The target is a DUF1499 domain-containing protein from Alphaproteobacteria.

Target sequence: MDFATLALTWKPNQFLVLPAGFAAKARAHLVSPSFGRPPDQVLDALKRVALAEPRTALLAEDRAKRRLALVQRSKTFRFPDYIDVEAVPLTGGQTALAIYSRARFGIRDFGVNRARVERWLAALKRELG

Starting antibody Fv, numbered sequentially along each chain: VH: EVQLVESGGGLVQPGGSLRLSCAASGLTDNNDNWRWVRQAPGKGLEWVSLILFDGNTSYADSVKGRFIISRHNSKNILYLQMNSLRAEDTAVYFCARDLGLGDELVWGQGTAVTVSA VL: DIQLTQSPSFLSASVGDRVTITCRASQGINDELAWYQQKPGRAPKLLIYAADILASGVPSRFSGSGSGTVFTLTISSLQPEDFATYYCQQEFRLPLTFGQGTKLEIK

Every structure and effect described here comes from a computed prediction of the interface, and none has been measured.

## Candidate 1: heavy Arg35

What happens when heavy R35Y puts a tyrosine in CDR-H1?

Result: The candidate ranks far worse than the starting design. Heavy Arg35 only grazes the target's Ile107, yet with tyrosine the antibody can no longer be placed reliably on the target. So faint a contact does not explain the loss, though the arginine may help support the neighbouring loops.

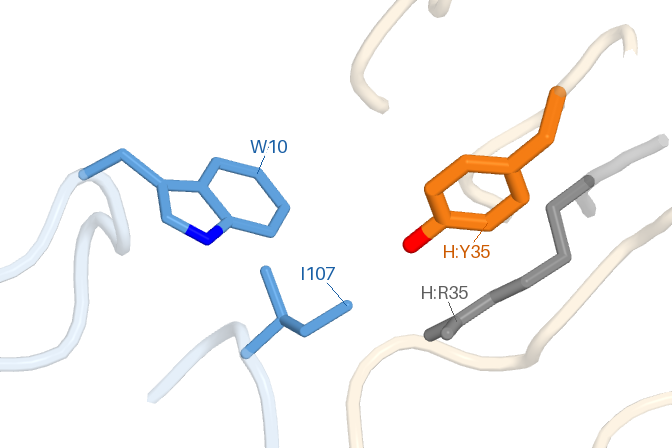
Heavy R35Y near target Trp10 and Ile107, with the old side chain gray, the new one orange and the target's residues blue. In every panel, a dashed line is a polar contact in that particular model; some don't hold up in repeat predictions, and the text doesn't count them.

## Candidate 2: three CDRs

How does the design respond to heavy L101G together with light D31A/R93P?

Result: It comes out far behind in the prediction. Heavy Leu101 rests against the target's Phe77 and Phe79, light Asp31 forms a salt bridge with target Arg104, and light Arg93 hydrogen-bonds to the backbone of target Leu8. The swaps strip away a hydrophobic side chain, a negative charge and a hydrogen-bond donor, and the pose becomes uncertain. Any of them could be responsible.

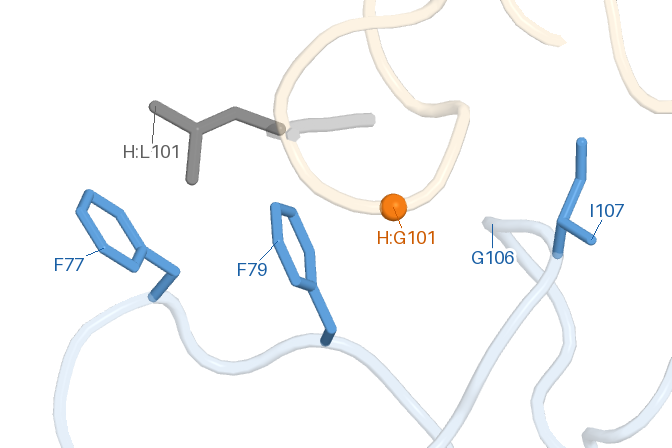
Heavy L101G, laid onto the earlier design's pose, near target Phe77 and Phe79.

## Candidate 3: CDR-H2 and CDR-H3

What is the effect of heavy L52V/F53E/D98L?

Result: The combination is predicted to be harmful. Heavy Leu52 lies against the target's Trp10 and heavy Phe53 against its Arg108, while heavy Asp98 just brushes target Ile107. Glutamate could in principle pair with the arginine, but it gives up a broad ring, and valine has less reach than leucine. No dependable pose emerges to show which swap matters.

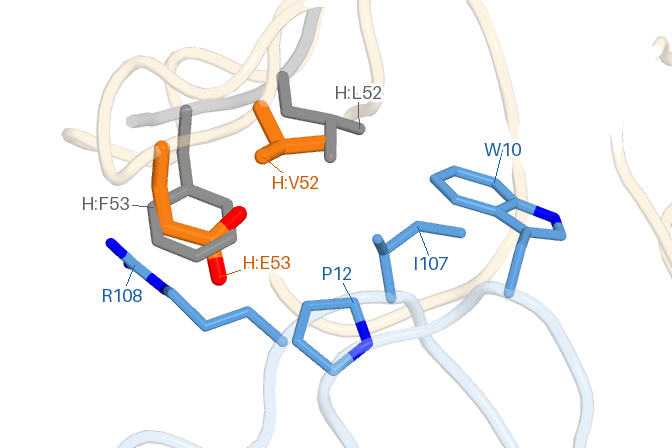
Heavy L52V/F53E near target Trp10, Pro12, Ile107 and Arg108.

## Candidate 4: light Glu91

How does light E91L, in CDR-L3, fare?

Result: It ranks far worse, and the pose is left in doubt. Light Glu91 hydrogen-bonds to the target's Trp10 through its own backbone, which leucine could also do. The cause therefore probably lies in the side chain, perhaps the loss of a negative charge near target Lys11.

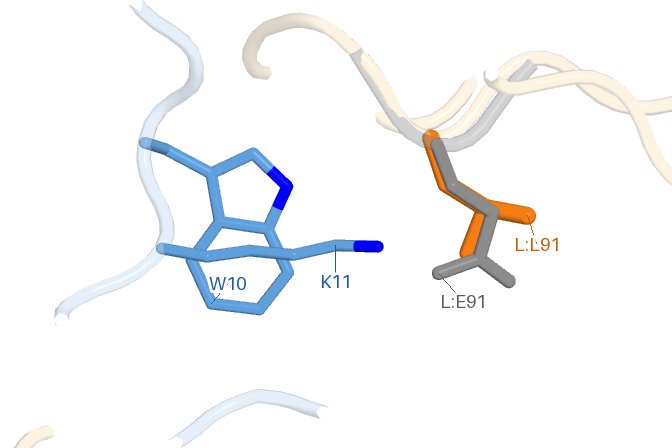
Light E91L, laid onto the earlier design's pose, beside target Trp10 and Lys11.

## Candidate 5: light Tyr49

What does the framework swap light Y49N do?

Result: The prediction puts it far behind. Light Tyr49 presses against the target's Phe105, as do light Ala50 and Ile53. Asparagine is short and polar, and with it the antibody finds no convincing placement. A large ring seems to be an important part of the surface that receives this phenylalanine.

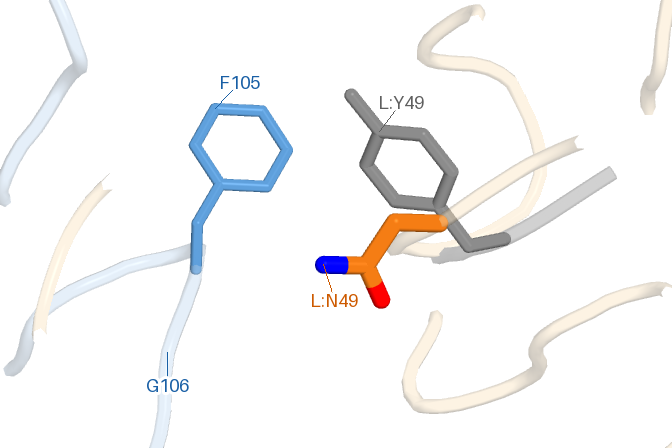
Light Y49N beside target Phe105 and Gly106.

## Candidate 6: light Leu96

What follows from light L96F in CDR-L3?

Result: This candidate ranks worse. Light Leu96 is one of the leucines surrounding the target's Trp10. Phenylalanine is also hydrophobic, but it is larger and more rigid, and the modelled pose becomes unreliable. The ring may take up room that the tryptophan needs.

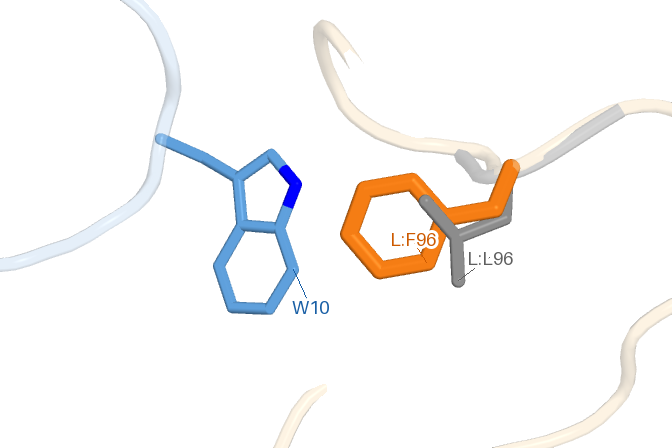
Light L96F, laid onto the earlier design's pose, next to target Trp10.

## Candidate 7: heavy Leu50

How does the same exchange work in CDR-H2, as heavy L50F?

Result: The swap is predicted to be very harmful. Heavy Leu50 also sits against the target's Trp10, and again phenylalanine leaves no trustworthy pose. Together with candidate 6, this suggests a snug pocket with little room for another ring.

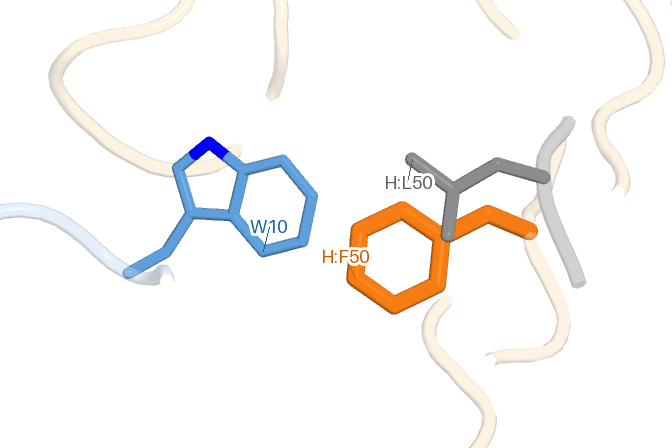
Heavy L50F next to target Trp10.

## Candidate 8: heavy Asn33

What comes of placing tryptophan in CDR-H1 with heavy N33W?

Result: The design comes out far behind in the prediction. Heavy Asn33 makes only glancing contact with the target's Ile107. Tryptophan offers much more hydrophobic surface, but the complex no longer settles into a clear arrangement, possibly because of crowding. The starting design is still the running best.

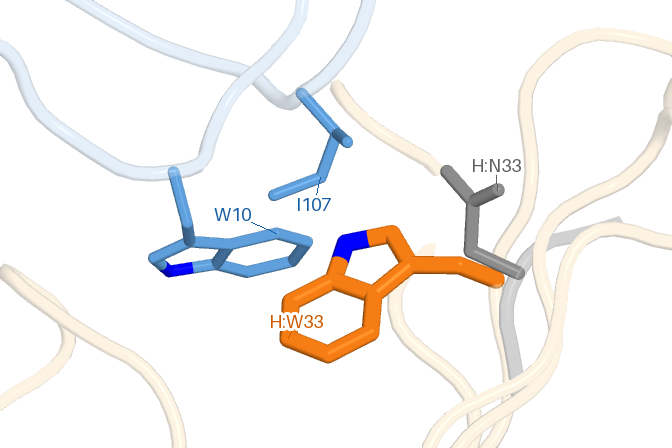
Heavy N33W near target Trp10 and Ile107.

## Candidate 9: heavy Asp103

How does heavy D103I, in CDR-H3, compare?

Result: It ranks better and becomes the running best. Heavy Asp103 touches the target's Phe105 and hydrogen-bonds to the backbone of its Gly106. Isoleucine gives up those contacts and leans on target Phe79, a natural partner for a hydrophobic side chain. Light Glu91 also gains a salt bridge with target Lys11. Either new contact may account for the improvement in this setting.

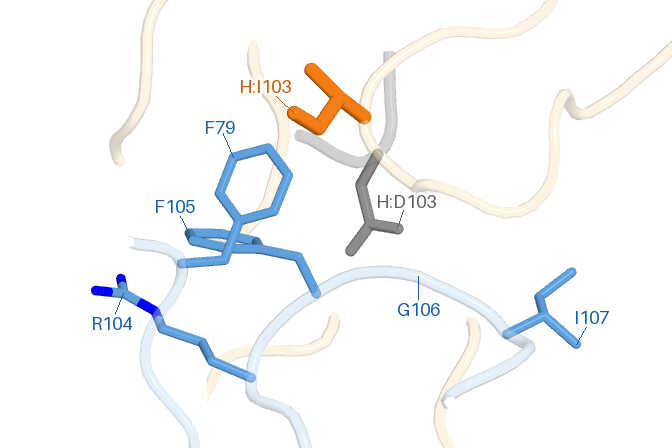
Heavy D103I among target Phe79, Phe105 and Gly106.

## Candidate 10: heavy Gly102

What does heavy G102Y do at the neighbouring position?

Result: It falls behind the running best in the prediction. Heavy Gly102 skims the target's Gly106 and Ile107, whereas tyrosine makes no consistent contact with the target. The ring adds nothing at the interface, and the loop may need glycine's small size or backbone freedom.

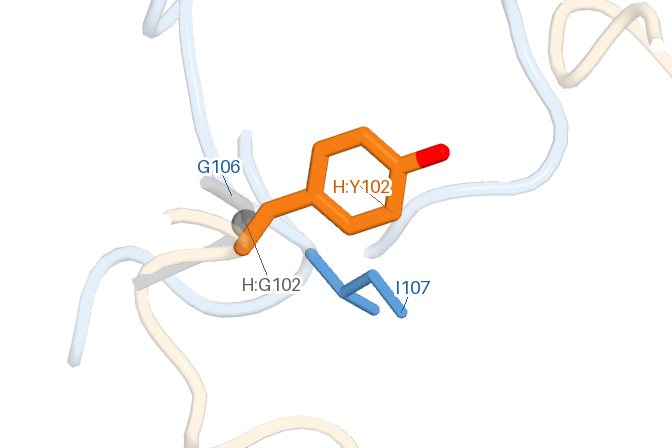
Heavy G102Y near target Gly106 and Ile107.

## Candidate 11: heavy Leu52

What happens when heavy L52I exchanges a CDR-H2 leucine for its isomer?

Result: The swap is predicted to be very helpful and is carried into the new running best. Both side chains contact the target's Trp10 and Pro12, so the visible changes lie elsewhere. Heavy Phe53 now reaches target Ile107, and light Phe92 regains a backbone-to-backbone hydrogen bond with target Trp10 that the starting design had. Light Leu96, meanwhile, eases away from that tryptophan. Isoleucine branches closer to the backbone, which may seat the loop better. Valine shares that branching but is shorter, and it was only tried alongside other swaps.

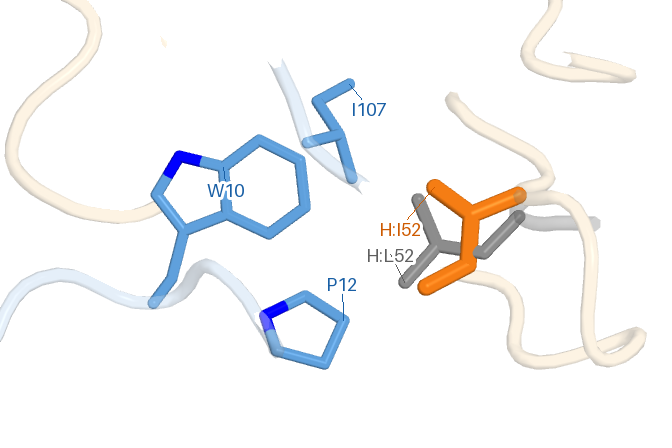
Heavy L52I beside target Trp10, Pro12 and Ile107.

## Candidate 12: both chains at position 53, and light Arg93

How does heavy F53W fare together with light I53Y/R93K?

Result: The set ranks far worse. Heavy Phe53 spans the target's Pro12, Ile107 and Arg108, but tryptophan keeps only the arginine. Light Tyr53 preserves the contact with target Phe105 and adds one with Arg104, and light Lys93 retains the hydrogen bond to the backbone of target Leu8. The lost packing at heavy position 53 is a plausible cause, although no swap is tested alone.

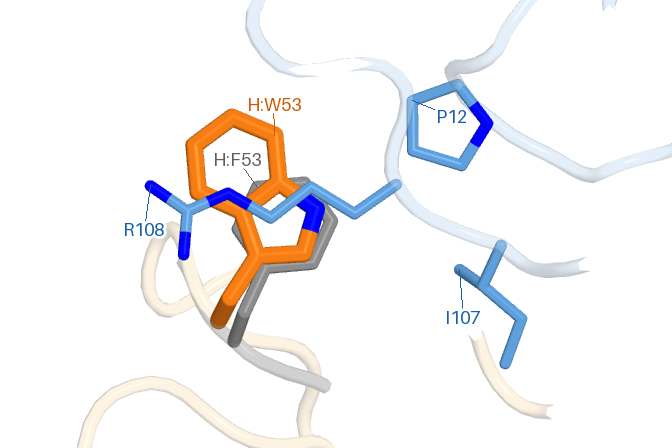
Heavy F53W near target Pro12, Ile107 and Arg108.

## Candidate 13: CDR-H1, CDR-L1 and CDR-L3

What is the outcome of heavy N30S with light D31L/F92L?

Result: These swaps are predicted to be very harmful as a group. In the running best, heavy Asn30 hydrogen-bonds through its backbone to the target's Arg108 and rests on its Phe110, while serine merely grazes the arginine. Light Leu31 cannot form aspartate's salt bridge with target Arg104. Light Leu92 keeps the backbone bond to target Trp10 but loses the ring's contacts with Ala7 and Thr9, and light Glu32 also lets go of that threonine. A new backbone bond between heavy Gly102 and target Gly106 does not appear to compensate.

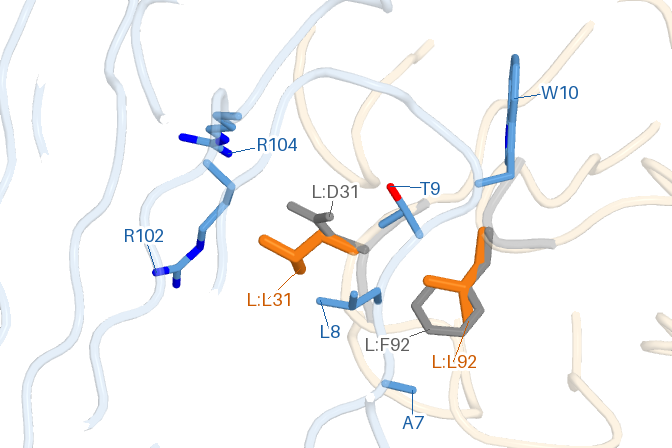
Light D31L/F92L near target Ala7, Thr9, Trp10 and Arg104.

## Candidate 14: CDR-L2 and CDR-L3

What about light I53L/F92L/L96I, which keeps each position hydrophobic?

Result: The candidate ranks worse. Light Leu53 still meets the target's Phe105, but light Leu92 only brushes target Thr9 and Trp10, and light Ile96 loses the faint touch that leucine had with that tryptophan. Other contacts lapse too: heavy Ile52 with target Trp10, light Glu32 with target Thr9, and the salt bridge from light Asp52 to target Arg104. Both candidates carrying F92L lose packing along target Ala7 and Thr9, which hints that the ring matters without isolating its effect.

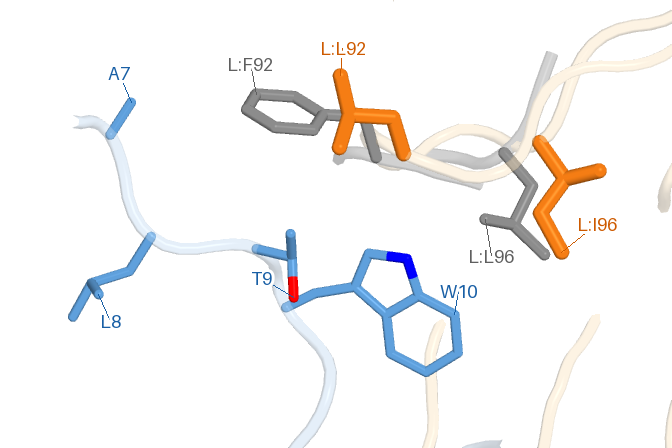
Light F92L/L96I along target Ala7, Leu8, Thr9 and Trp10.

## Candidate 15: heavy Asn33

How does the design take a smaller side chain here, with heavy N33A?

Result: The swap is predicted to be harmless but no help, so the running best stays. Heavy Asn33 by now sits against the target's Ile107, which alanine hardly reaches. Heavy Asp32 picks up that contact and forms a salt bridge with target Arg108. Against this, heavy Ile52 loses target Pro12, heavy Phe53 loses target Ile107, and light Glu32 loses target Thr9. The changes seem to cancel, and the position appears to tolerate shrinking better than the bulk added in candidate 8.

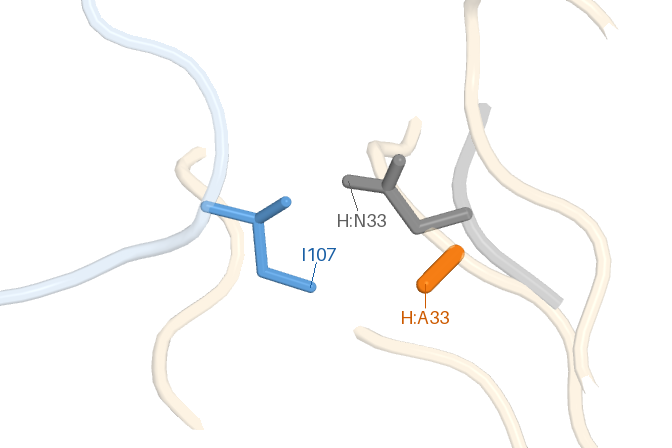
Heavy N33A next to target Ile107.

## Candidate 16: CDR-H1, CDR-H3 and CDR-L2

What results from heavy N30D/I103D with light D52N?

Result: The combination comes out ahead in the prediction and becomes the running best. Heavy Ile103 has had no stable target contact since candidate 11, and restoring aspartate recovers the contact with the target's Phe105 and the hydrogen bond to its Gly106 backbone. Heavy Asp30 keeps asparagine's contacts with target Arg108 and Phe110, and its charge may suit the arginine. Light Asn52 gives up the salt bridge with target Arg104, and heavy Leu101 loses target Phe79. No swap can be credited alone, but the preferred residue at heavy position 103 may depend on its surroundings.

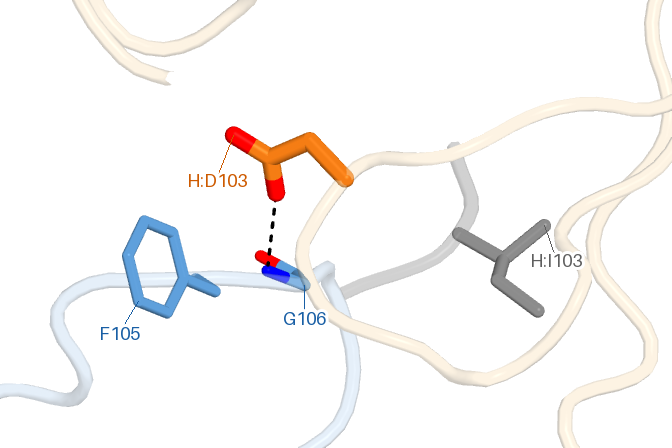
Heavy I103D near target Phe105 and Gly106, with the old binder laid onto the new pose.

## The final design

Candidate 16 is the overall best. It ranks far better than the start and has a confidently predicted interface, differing only by heavy N30D/L52I and light D52N.

Final sequence: VH: EVQLVESGGGLVQPGGSLRLSCAASGLTDDNDNWRWVRQAPGKGLEWVSLIIFDGNTSYADSVKGRFIISRHNSKNILYLQMNSLRAEDTAVYFCARDLGLGDELVWGQGTAVTVSA VL: DIQLTQSPSFLSASVGDRVTITCRASQGINDELAWYQQKPGRAPKLLIYAANILASGVPSRFSGSGSGTVFTLTISSLQPEDFATYYCQQEFRLPLTFGQGTKLEIK

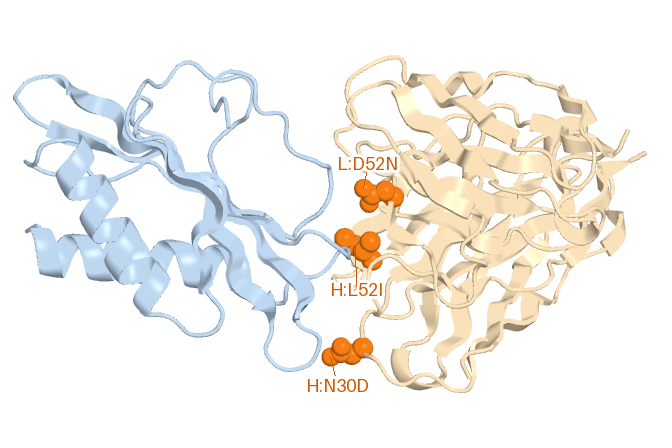
The whole final complex, with the target pale blue, the binder pale orange and the side chains that differ from the start as orange spheres.

## What this target wants

The predictions favor a close-fitting aliphatic pocket for the target's Trp10, built from heavy Leu50, heavy Ile52 and light Leu94. Isoleucine at heavy position 52 gives the largest gain from any single swap. Aromatic rings are favored elsewhere: light Tyr49 against target Phe105 and, on evidence from combined swaps, heavy Phe53 across target Pro12, Ile107 and Arg108, and light Phe92 along target Ala7 and Thr9. Heavy Leu101 supplies a hydrophobic partner for target Phe77.

The best prediction also keeps acidic residues by the target's positive charges, with light Asp31 at Arg104, light Glu32 at Lys11 and heavy Asp30 near Arg108. The salt bridge from light position 52 appears dispensable. Hydrogen bonds tie light Glu91, Phe92 and Arg93 to target Trp10 and Leu8, and heavy Asp103 to target Gly106, although isoleucine at that heavy position ranks better in an earlier setting.

The predictions disfavor new rings at heavy positions 33, 35, 50 and 102 and at light position 96, as well as asparagine at light position 49 and leucine at light position 91. At this interface they reward a better-shaped side chain more than a bigger one.